The target is L-2,4-diaminobutyric acid acetyltransferase from Methanobacteriales.

Target sequence: MGPENDENQPVKIRTPQIKDGNQIYHLVKKSKPLDINSLYSYLLICTHFDETSAVAEWNNKIIGFISAYINPHQENNLFIWQVAVLPTMRGQGLATQMIEHILHRKETQSIEFIETTVTPTNDASMALFKNIAANLDTNLEKTSFFTRELFGNPHHEEELLLQIGPLNNK

Starting minibinder sequence: SKMEEFEEVLRKLEAQHPELAELAKKAYRKMPSPGYQEDFMDVLFEAYGALENNPTPETYSDLLDILQFIVN

The two are predicted to dock like this:
């Protein structure tokens, strides 16, 4: 229906499409402290990793985004790269819903672990992935991964690897 | 109640920035569910509080940008 329909529209979770790339780029810009990658990189994600990624769409707007891929060196590991939710739309479990949408797809049924990196001070991301592990009735392990020295900036925190698994419901 | 606080913010906005008041009402109605409306009100209270305490072009545009994205 037209843009003047002001009834509350539902949020829809789906795979990203190439046409979403520009809106994803701008959503990430609003989502501090995420690193902003080039628009070109988001177009590639929508083209090459669409089957393992997700968007949340509301009223023709992209209000949530997850980029994820199956690790080519560990083919049973799904790596979650970026999780973004529009600040005004946070608090309703959209990130969890997008991750669950990804996990229920045909393309991800062989994965045994979900992995991501978080900085030690990123309490929101830590809480998200702890909740996901609890929802999946499985373990979350945290190990050293990208040390501070690798970033070449003394103000950049290390990135810890979170590993969630084994996934039980295949 | 949070709804009473929202109505008070709308009255204050209508008096000083009627264009923002109209956008805030439209944004509230567009939210997908009562849970989203609750969280929207919290963000609105914070952004309005910044504008009320420090009325500058920056605090005005921060609130405007939030509301326009939702409405448009």
């Amino acid at each position: 229906m037209g843009p003047e329909n002001d009834e509350n529209q539902p949020v829809k979770i789906r795979t990203p499409q190439i046409k979403d790339g520009n809106q994803i780029y701008h959503l990430v810009k609003k989502s501090k402290p995420l690193d902003i990658n080039s628009l070109y990189s988001y177009l590639l994600i929508c083209t090459h990793f669409d089957e393992t990624s997700a968007v949340a769409e509301w009223n023709n707007k992209i209000i949530g985004f997850i980029s994820a891929y199956i690790n080519p060196h560990q083919e049973n590991n799904l790596f979650i790269w970026q999780v973004a939710v529009l600040p005004t739309m946070r608090g309703q479990g959209l990130a969890t819903q997008m991750i669950e949408h990804i996990l229920h797809r045909k393309e991800t049924q062989s994965i045994e672990f979900i992995e991501t990196t978080v900085t030690p001070t990123n309490d929101a991301s830590m809480a998200l992935f702890k909740n996901i592990a609890a929802n999946l009735d499985t373990n979350l392990e945290k190990t050293s991964f990208f040390t501070r020295e690798l970033f070449g900036n003394p103000h950049h925190e290390e990135e810890l690897l979170l590993q969630i698994g084994p996934l039980n419901n295949k | 109640s949070k709804m009473e606080e929202f109505e008070e913010v709308l009255r204050k906005l209508e008096a000083q920035h009627p264009e923002l008041a109209e956008l805030a009402k439209k944004a509230y109605r567009k939210m997908p569910s009562p849970g989203y409306q609750e969280d929207f009100m919290d963000v609105l209270f914070e952004a309005y509080g910044a504008l009320e305490n420090n009325p500058t072009p920056e605090t005005y545009s921060d609130l405007l940008d939030i509301l326009q994205f939702i409405v448009n």

All structures and effects on binding described here come from computation, not from measurement.

## Trial 1: positions 40 and 70

Together, p.Phe40Asp in binder helix 3 and p.Ile70Leu in helix 4 are predicted to be deleterious. In the starting design, Phe40 grazes target Thr88, and Ile70 rests against target Trp58 and Thr88. The variant cannot be placed reliably on the target. Either the new charge or the altered branching could be responsible, and the starting sequence remains the working design.

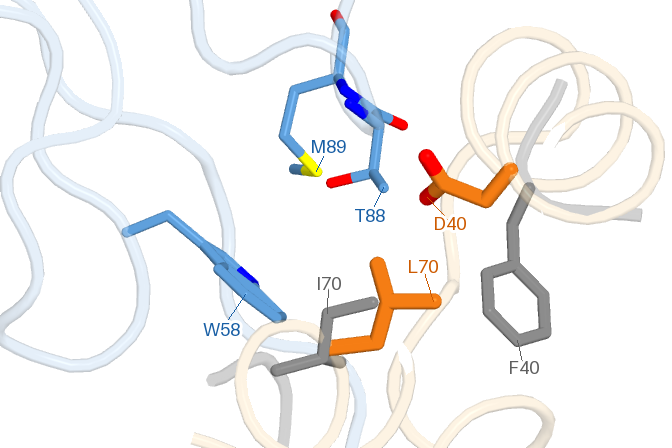
Binder replacements p.Phe40Asp and p.Ile70Leu are overlaid on the earlier pose, with old side chains gray, new ones orange, and target Trp58, Thr88 and Met89 blue. Each close-up shows one of several predicted models, with close polar atoms joined by dashes; the text counts only contacts that most of the models share.

## Trial 2: position 70

With p.Ile70Gln alone, the design is expected to be a weaker binder. No dependable binding arrangement emerges. A polar amide is probably a poor substitute for isoleucine's hydrocarbon beside the ring of target Trp58, and Ile70 stays.

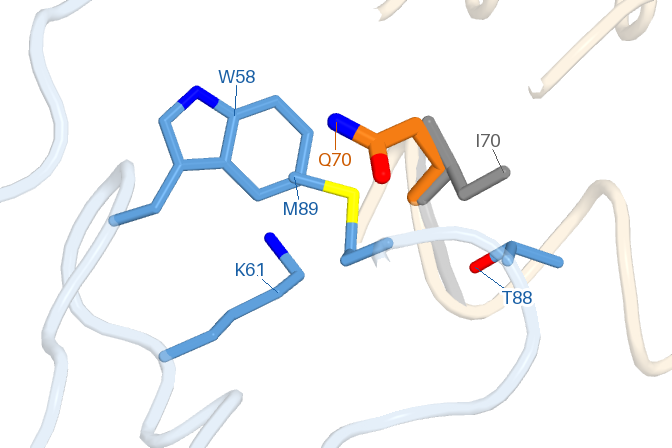
Binder p.Ile70Gln is overlaid on the earlier pose near target Trp58 and Thr88.

## Trial 3: position 29

The helix 2 replacement p.Arg29Met is predicted to be neutral. Arginine only brushes target Asp6 and Asn8, while methionine forms a backbone hydrogen bond with Asn8. Such a bond needs no particular side chain, and the positive charge seems dispensable. The working design keeps Arg29.

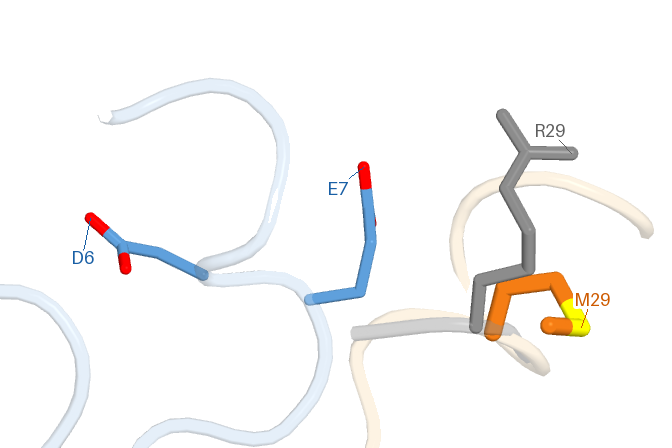
Binder p.Arg29Met appears with target Asp6 and Glu7.

## Trial 4: positions 29 and 31

Combining p.Arg29Pro with the loop replacement p.Met31Phe is predicted to be deleterious, and neither is kept. Binder Met31 originally lies against target Met89, but the variant's placement is uncertain. Proline may disturb helix 2, or the rigid phenyl ring may fit poorly where flexible methionine sits.

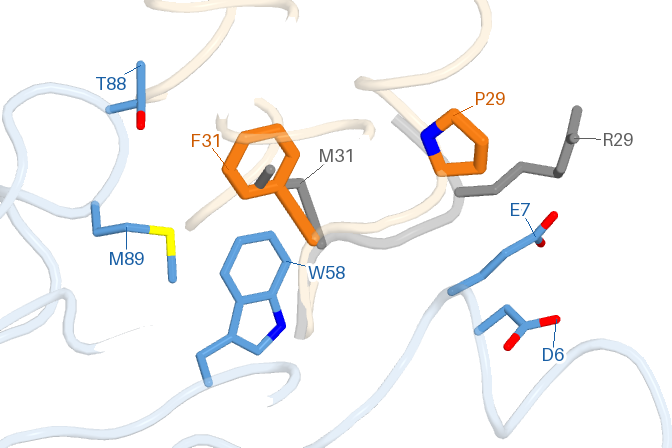
Binder p.Arg29Pro and p.Met31Phe appear with target Asp6, Glu7, Trp58 and Met89.

## Trial 5: position 40

The p.Phe40Trp variant is expected to be a weaker binder and is set aside. Although binder Phe40 makes only marginal contact with target Thr88, enlarging it leaves no trustworthy model of the complex. Light contact need not mean that there is room for a bigger ring.

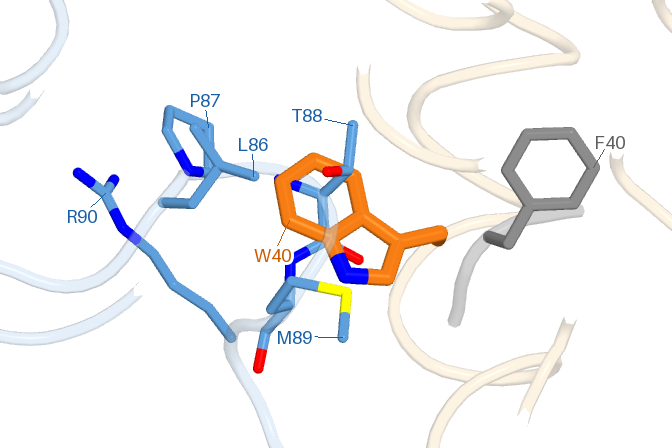
Binder p.Phe40Trp is overlaid on the earlier pose near target Pro87, Thr88 and Met89.

## Trial 6: position 66

In helix 4, p.Ile66Met is predicted to be beneficial. Isoleucine scarcely reaches target Thr88, whereas methionine settles against it, plausibly because its longer, unbranched side chain spans the gap. Met66 enters the working design.

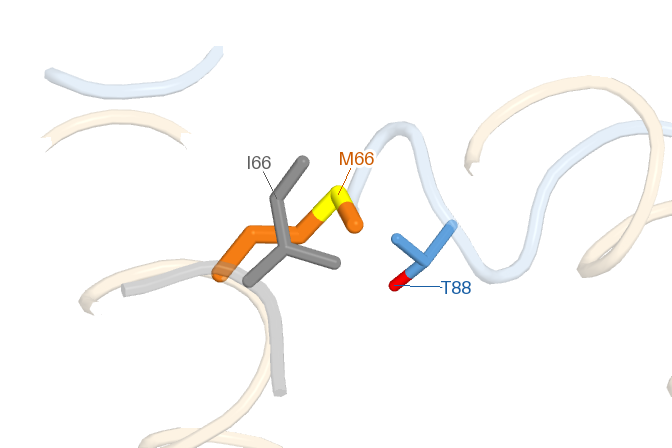
Binder p.Ile66Met is shown beside target Thr88.

## Trial 7: position 70

A design carrying p.Ile70Tyr is expected to be a weaker binder. Tyrosine still touches target Trp58, trades packing against Thr88 for a hydrogen bond, and adds a backbone hydrogen bond with Asn59. Binder helix 2 gains contacts near the target's N-terminus, but binder Lys30 leaves target Trp58, and binder Tyr36 leaves target Val11 and Leu94. The lost packing apparently outweighs the new bonds, and Ile70 is retained.

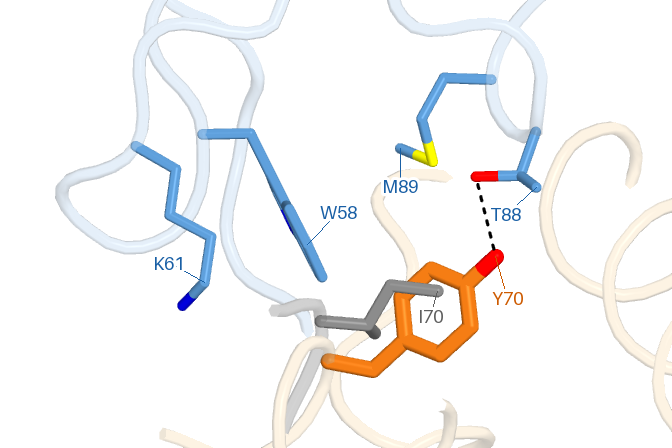
Binder p.Ile70Tyr appears with target Trp58, Lys61 and Thr88.

## Trial 8: position 39

The helix 3 replacement p.Asp39Ser is predicted to be strongly beneficial. Serine preserves aspartate's hydrogen bond to target Gln92 and adds one to the backbone of target Arg90. A small hydroxyl may suit this loop because it can both donate and accept hydrogen bonds and costs less to bury than a charge. Nearby, binder Met31 gains contact with target Trp58, while binder Pro32 loses target Met89. Ser39 is carried forward.

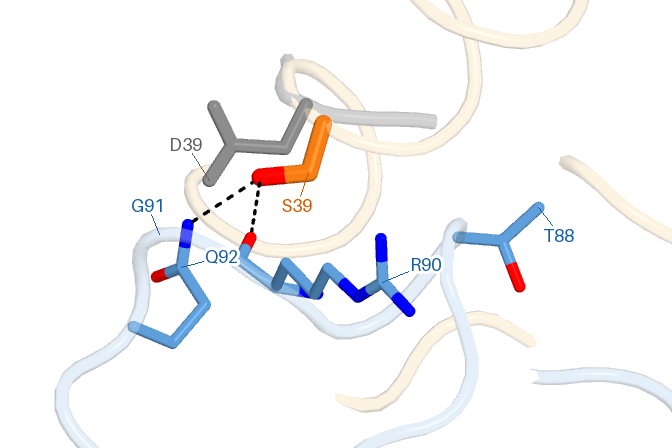
Binder p.Asp39Ser is shown with target Arg90, Gly91 and Gln92.

## Trial 9: positions 40 and 69

The pair p.Phe40Thr and p.Phe69Trp is predicted to be strongly deleterious. In the working design, Phe40 leans on target Thr88, and Phe69 in helix 4 meets target Lys61 and Leu86. The variant has no reliable placement, so lost packing at position 40 cannot be distinguished from crowding at 69. Both phenylalanines stay.

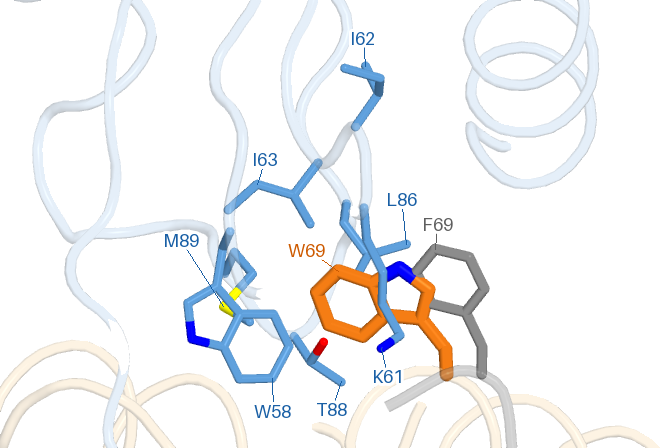
Binder p.Phe69Trp is overlaid on the earlier pose near target Lys61, Ile63 and Leu86.

## Trial 10: position 31

With p.Met31Pro, the design is expected to be a much weaker binder. Methionine contacts target Trp58 and Met89, whereas proline meets target Asn8. Despite new contacts elsewhere, binder Gly35 loses its backbone hydrogen bond to target Gln92, and binder Tyr36 separates from target Val11 and Gln92. Proline's constrained backbone may reshape the loop and displace the adjoining helix. Met31 is kept.

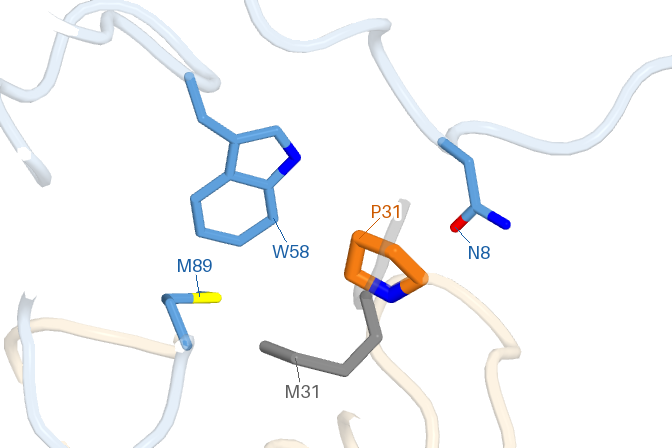
Binder p.Met31Pro appears with target Asn8, Trp58 and Met89.

## Trial 11: position 30

In helix 2, p.Lys30Gln is predicted to be neutral. Both side chains lie against target Trp58, suggesting that this contact depends on their methylene groups more than on charge. Added backbone hydrogen bonds to target Asn8 and Lys61 bring no evident advantage, and Lys30 remains.

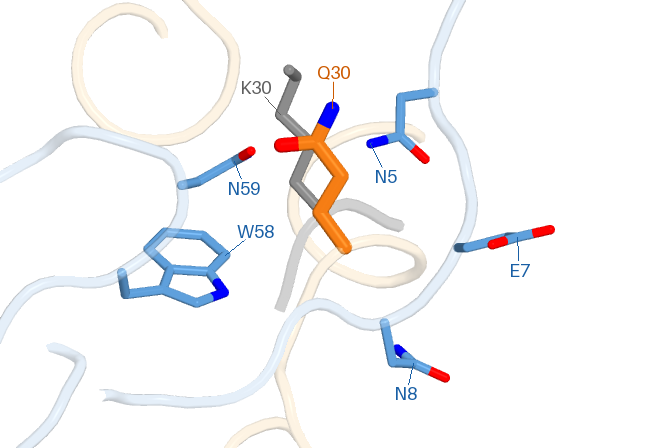
Binder p.Lys30Gln is shown with target Asn8, Trp58 and Asn59.

## Trial 12: positions 43 and 66

A variant combining p.Val43Tyr in helix 3 with the reversion p.Met66Ile is expected to be a stronger binder. Valine touches only target Thr88, while tyrosine covers Pro87 as well, and binder residue 66 shifts from target Thr88 to Pro87. Aromatic rings often pair well with proline, although this trial cannot apportion the credit.

Elsewhere, binder Ser39 meets target Met89, binder Phe40 forms a backbone-to-backbone hydrogen bond with target Thr88, and binder Asp62 makes a salt bridge with target Lys32. Binder Met31 loses target Trp58. Both replacements enter the working design.

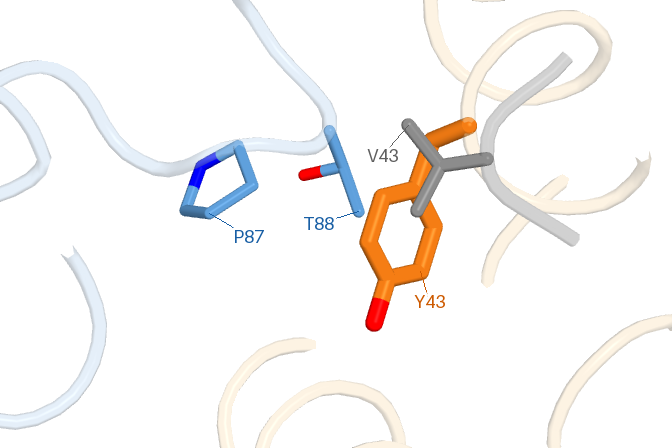
Binder p.Val43Tyr appears with target Pro87 and Thr88.

## Trial 13: position 43

The replacement p.Tyr43Thr is predicted to be strongly deleterious and is discarded. Threonine reaches target Thr88 but not Pro87, and the contacts just gained by binder Ser39, Phe40 and Asp62 disappear. This suggests that tyrosine supports the surrounding interface.

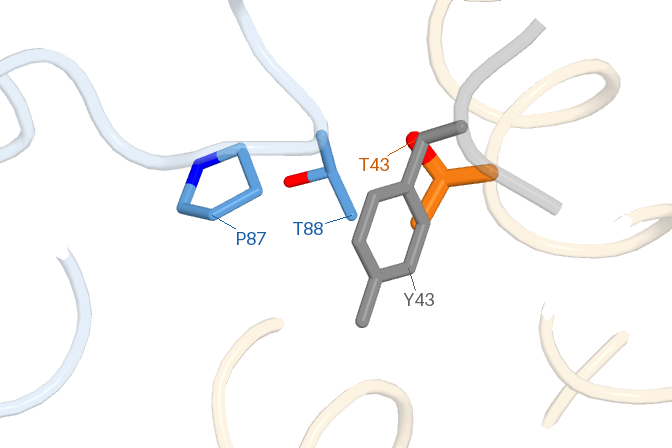
Binder p.Tyr43Thr is shown beside target Pro87 and Thr88.

## Trial 14: position 43

The p.Tyr43Leu variant is expected to be a much weaker binder. Leucine touches both target Pro87 and Thr88, yet the same contacts of binder Ser39, Phe40 and Asp62 vanish. A new salt bridge between binder Arg29 and target Glu7 does not compensate. Hydrophobicity alone seems insufficient, with tyrosine's reach or flat ring probably mattering, and Tyr43 stays.

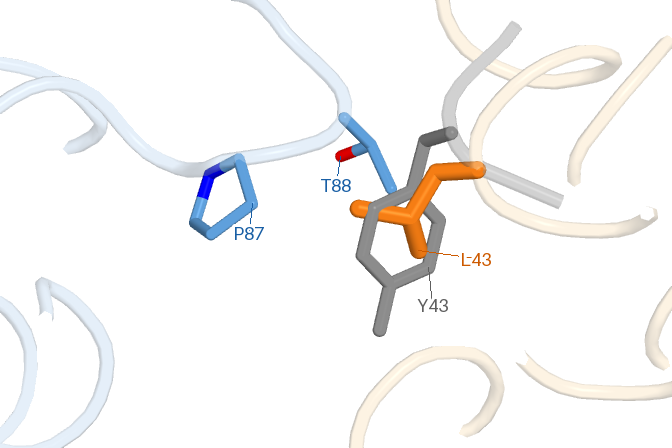
Binder p.Tyr43Leu appears with target Pro87 and Thr88.

## Trial 15: position 69

Adding a hydroxyl through p.Phe69Tyr is predicted to be neutral. The ring stays against target Lys30, Lys61 and Leu86, loses Ile63, and gains hydrogen bonds to target Gln23 and the Ile62 backbone. The cost of desolvating the hydroxyl, along with contacts lost at binder Ser39 and Phe40, may cancel the gain. Phe69 is retained.

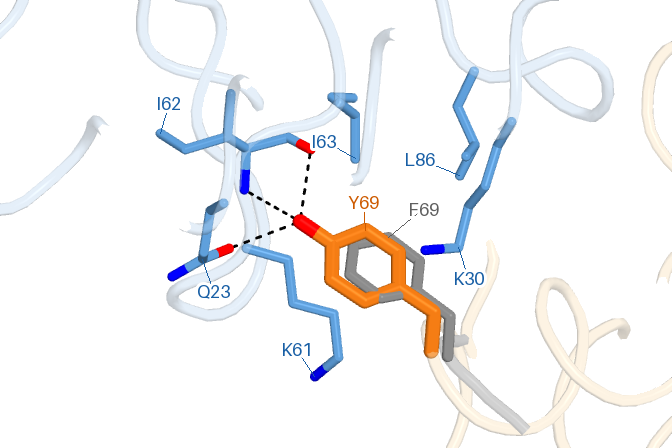
Binder p.Phe69Tyr is shown with target Gln23, Lys30, Lys61, Ile62, Ile63 and Leu86.

## Trial 16: position 35

In helix 3, p.Gly35Ser is predicted to be neutral. Serine keeps the backbone hydrogen bond to target Gln92 and also bonds to it through its side chain, while binder Ser39 loses contact with target Met89. The exchange appears roughly even, and Gly35 remains.

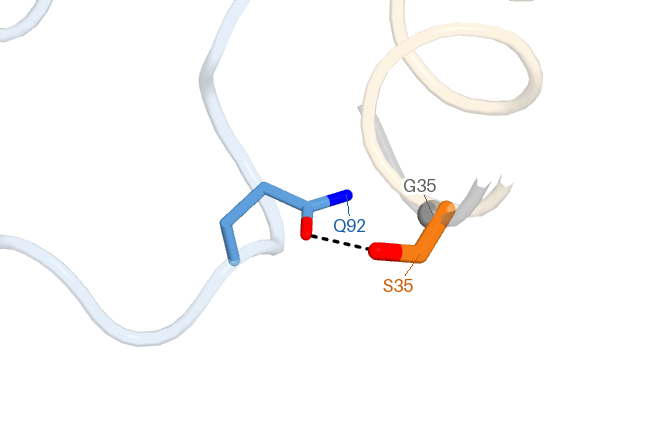
Binder p.Gly35Ser appears beside target Gln92.

## Trial 17: positions 28 and 70

With p.Tyr28Leu and p.Ile70His, the design is expected to be a weaker binder. Binder residue 28, in helix 2, has no persistent target contact in either form. His70 keeps contact with target Trp58, Leu86 and Thr88, adds Met89 and hydrogen-bonds to Thr88, while binder Met31 moves from target Met89 to Trp58. These contacts do not explain the decline; histidine's polarity or altered packing within the binder might. Neither replacement is kept.

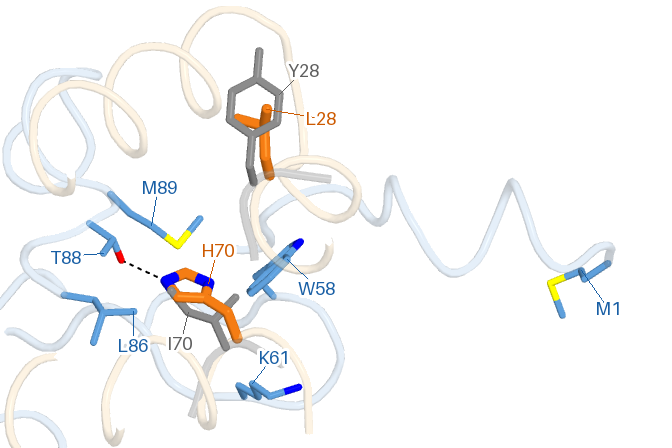
Binder p.Tyr28Leu and p.Ile70His appear with target Trp58, Leu86, Thr88 and Met89.

## Trial 18: position 31

The replacement p.Met31Ile is predicted to be deleterious. Methionine rests against target Met89, whereas isoleucine only skims it and Trp58, and binder Ile70 loses target Leu86. The shorter, branched side chain probably lacks the necessary reach, and Met31 stays.

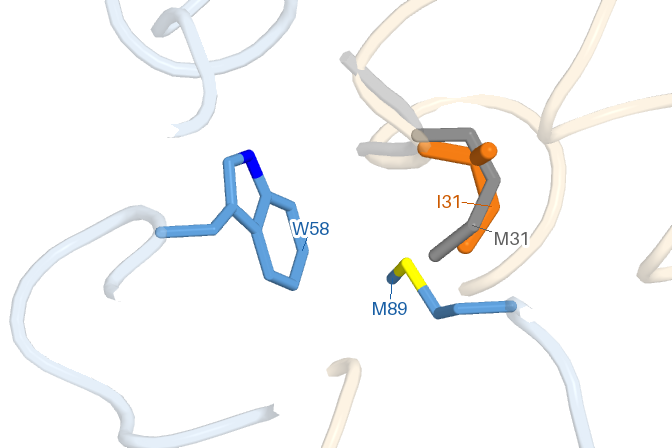
Binder p.Met31Ile is shown with target Trp58 and Met89.

## The resulting design

The best design overall comes from trial 12 and differs from the start by p.Asp39Ser and p.Val43Tyr. It is expected to be a much stronger binder than the starting sequence, and its interface is modelled with confidence.

Final sequence: SKMEEFEEVLRKLEAQHPELAELAKKAYRKMPSPGYQESFMDYLFEAYGALENNPTPETYSDLLDILQFIVN

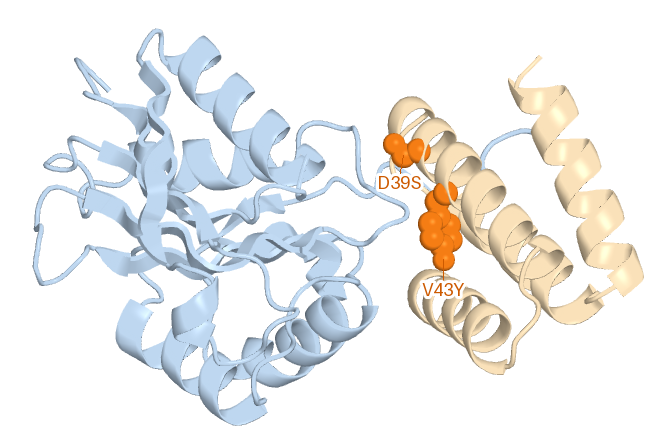
The whole complex shows the target in pale blue, the binder in pale orange, and the changed side chains, Ser39 and Tyr43, as orange spheres.

The predictions favor a binder that fits closely around the target loop from Leu86 to Gln92. On binder helix 3, this means a small, neutral hydrogen-bonding side chain at 39, phenylalanine at 40, and tyrosine at 43 over target Pro87 and Thr88. Flexible Met31, aromatic Phe69 and aliphatic Ile70 supply binder packing around target Met89, Leu86 and Trp58. Binder Pro32, Tyr36 and Asp62 also make contacts, though no alternatives are tested.

The predictions disfavor threonine or leucine at binder position 43, proline or isoleucine at 31, tryptophan at 40, and glutamine or tyrosine at 70. Positions 29, 30 and 35 tolerate some change, as does 69 with tyrosine, but extra hydrogen bonds alone do not ensure stronger predicted binding, particularly when existing packing is lost.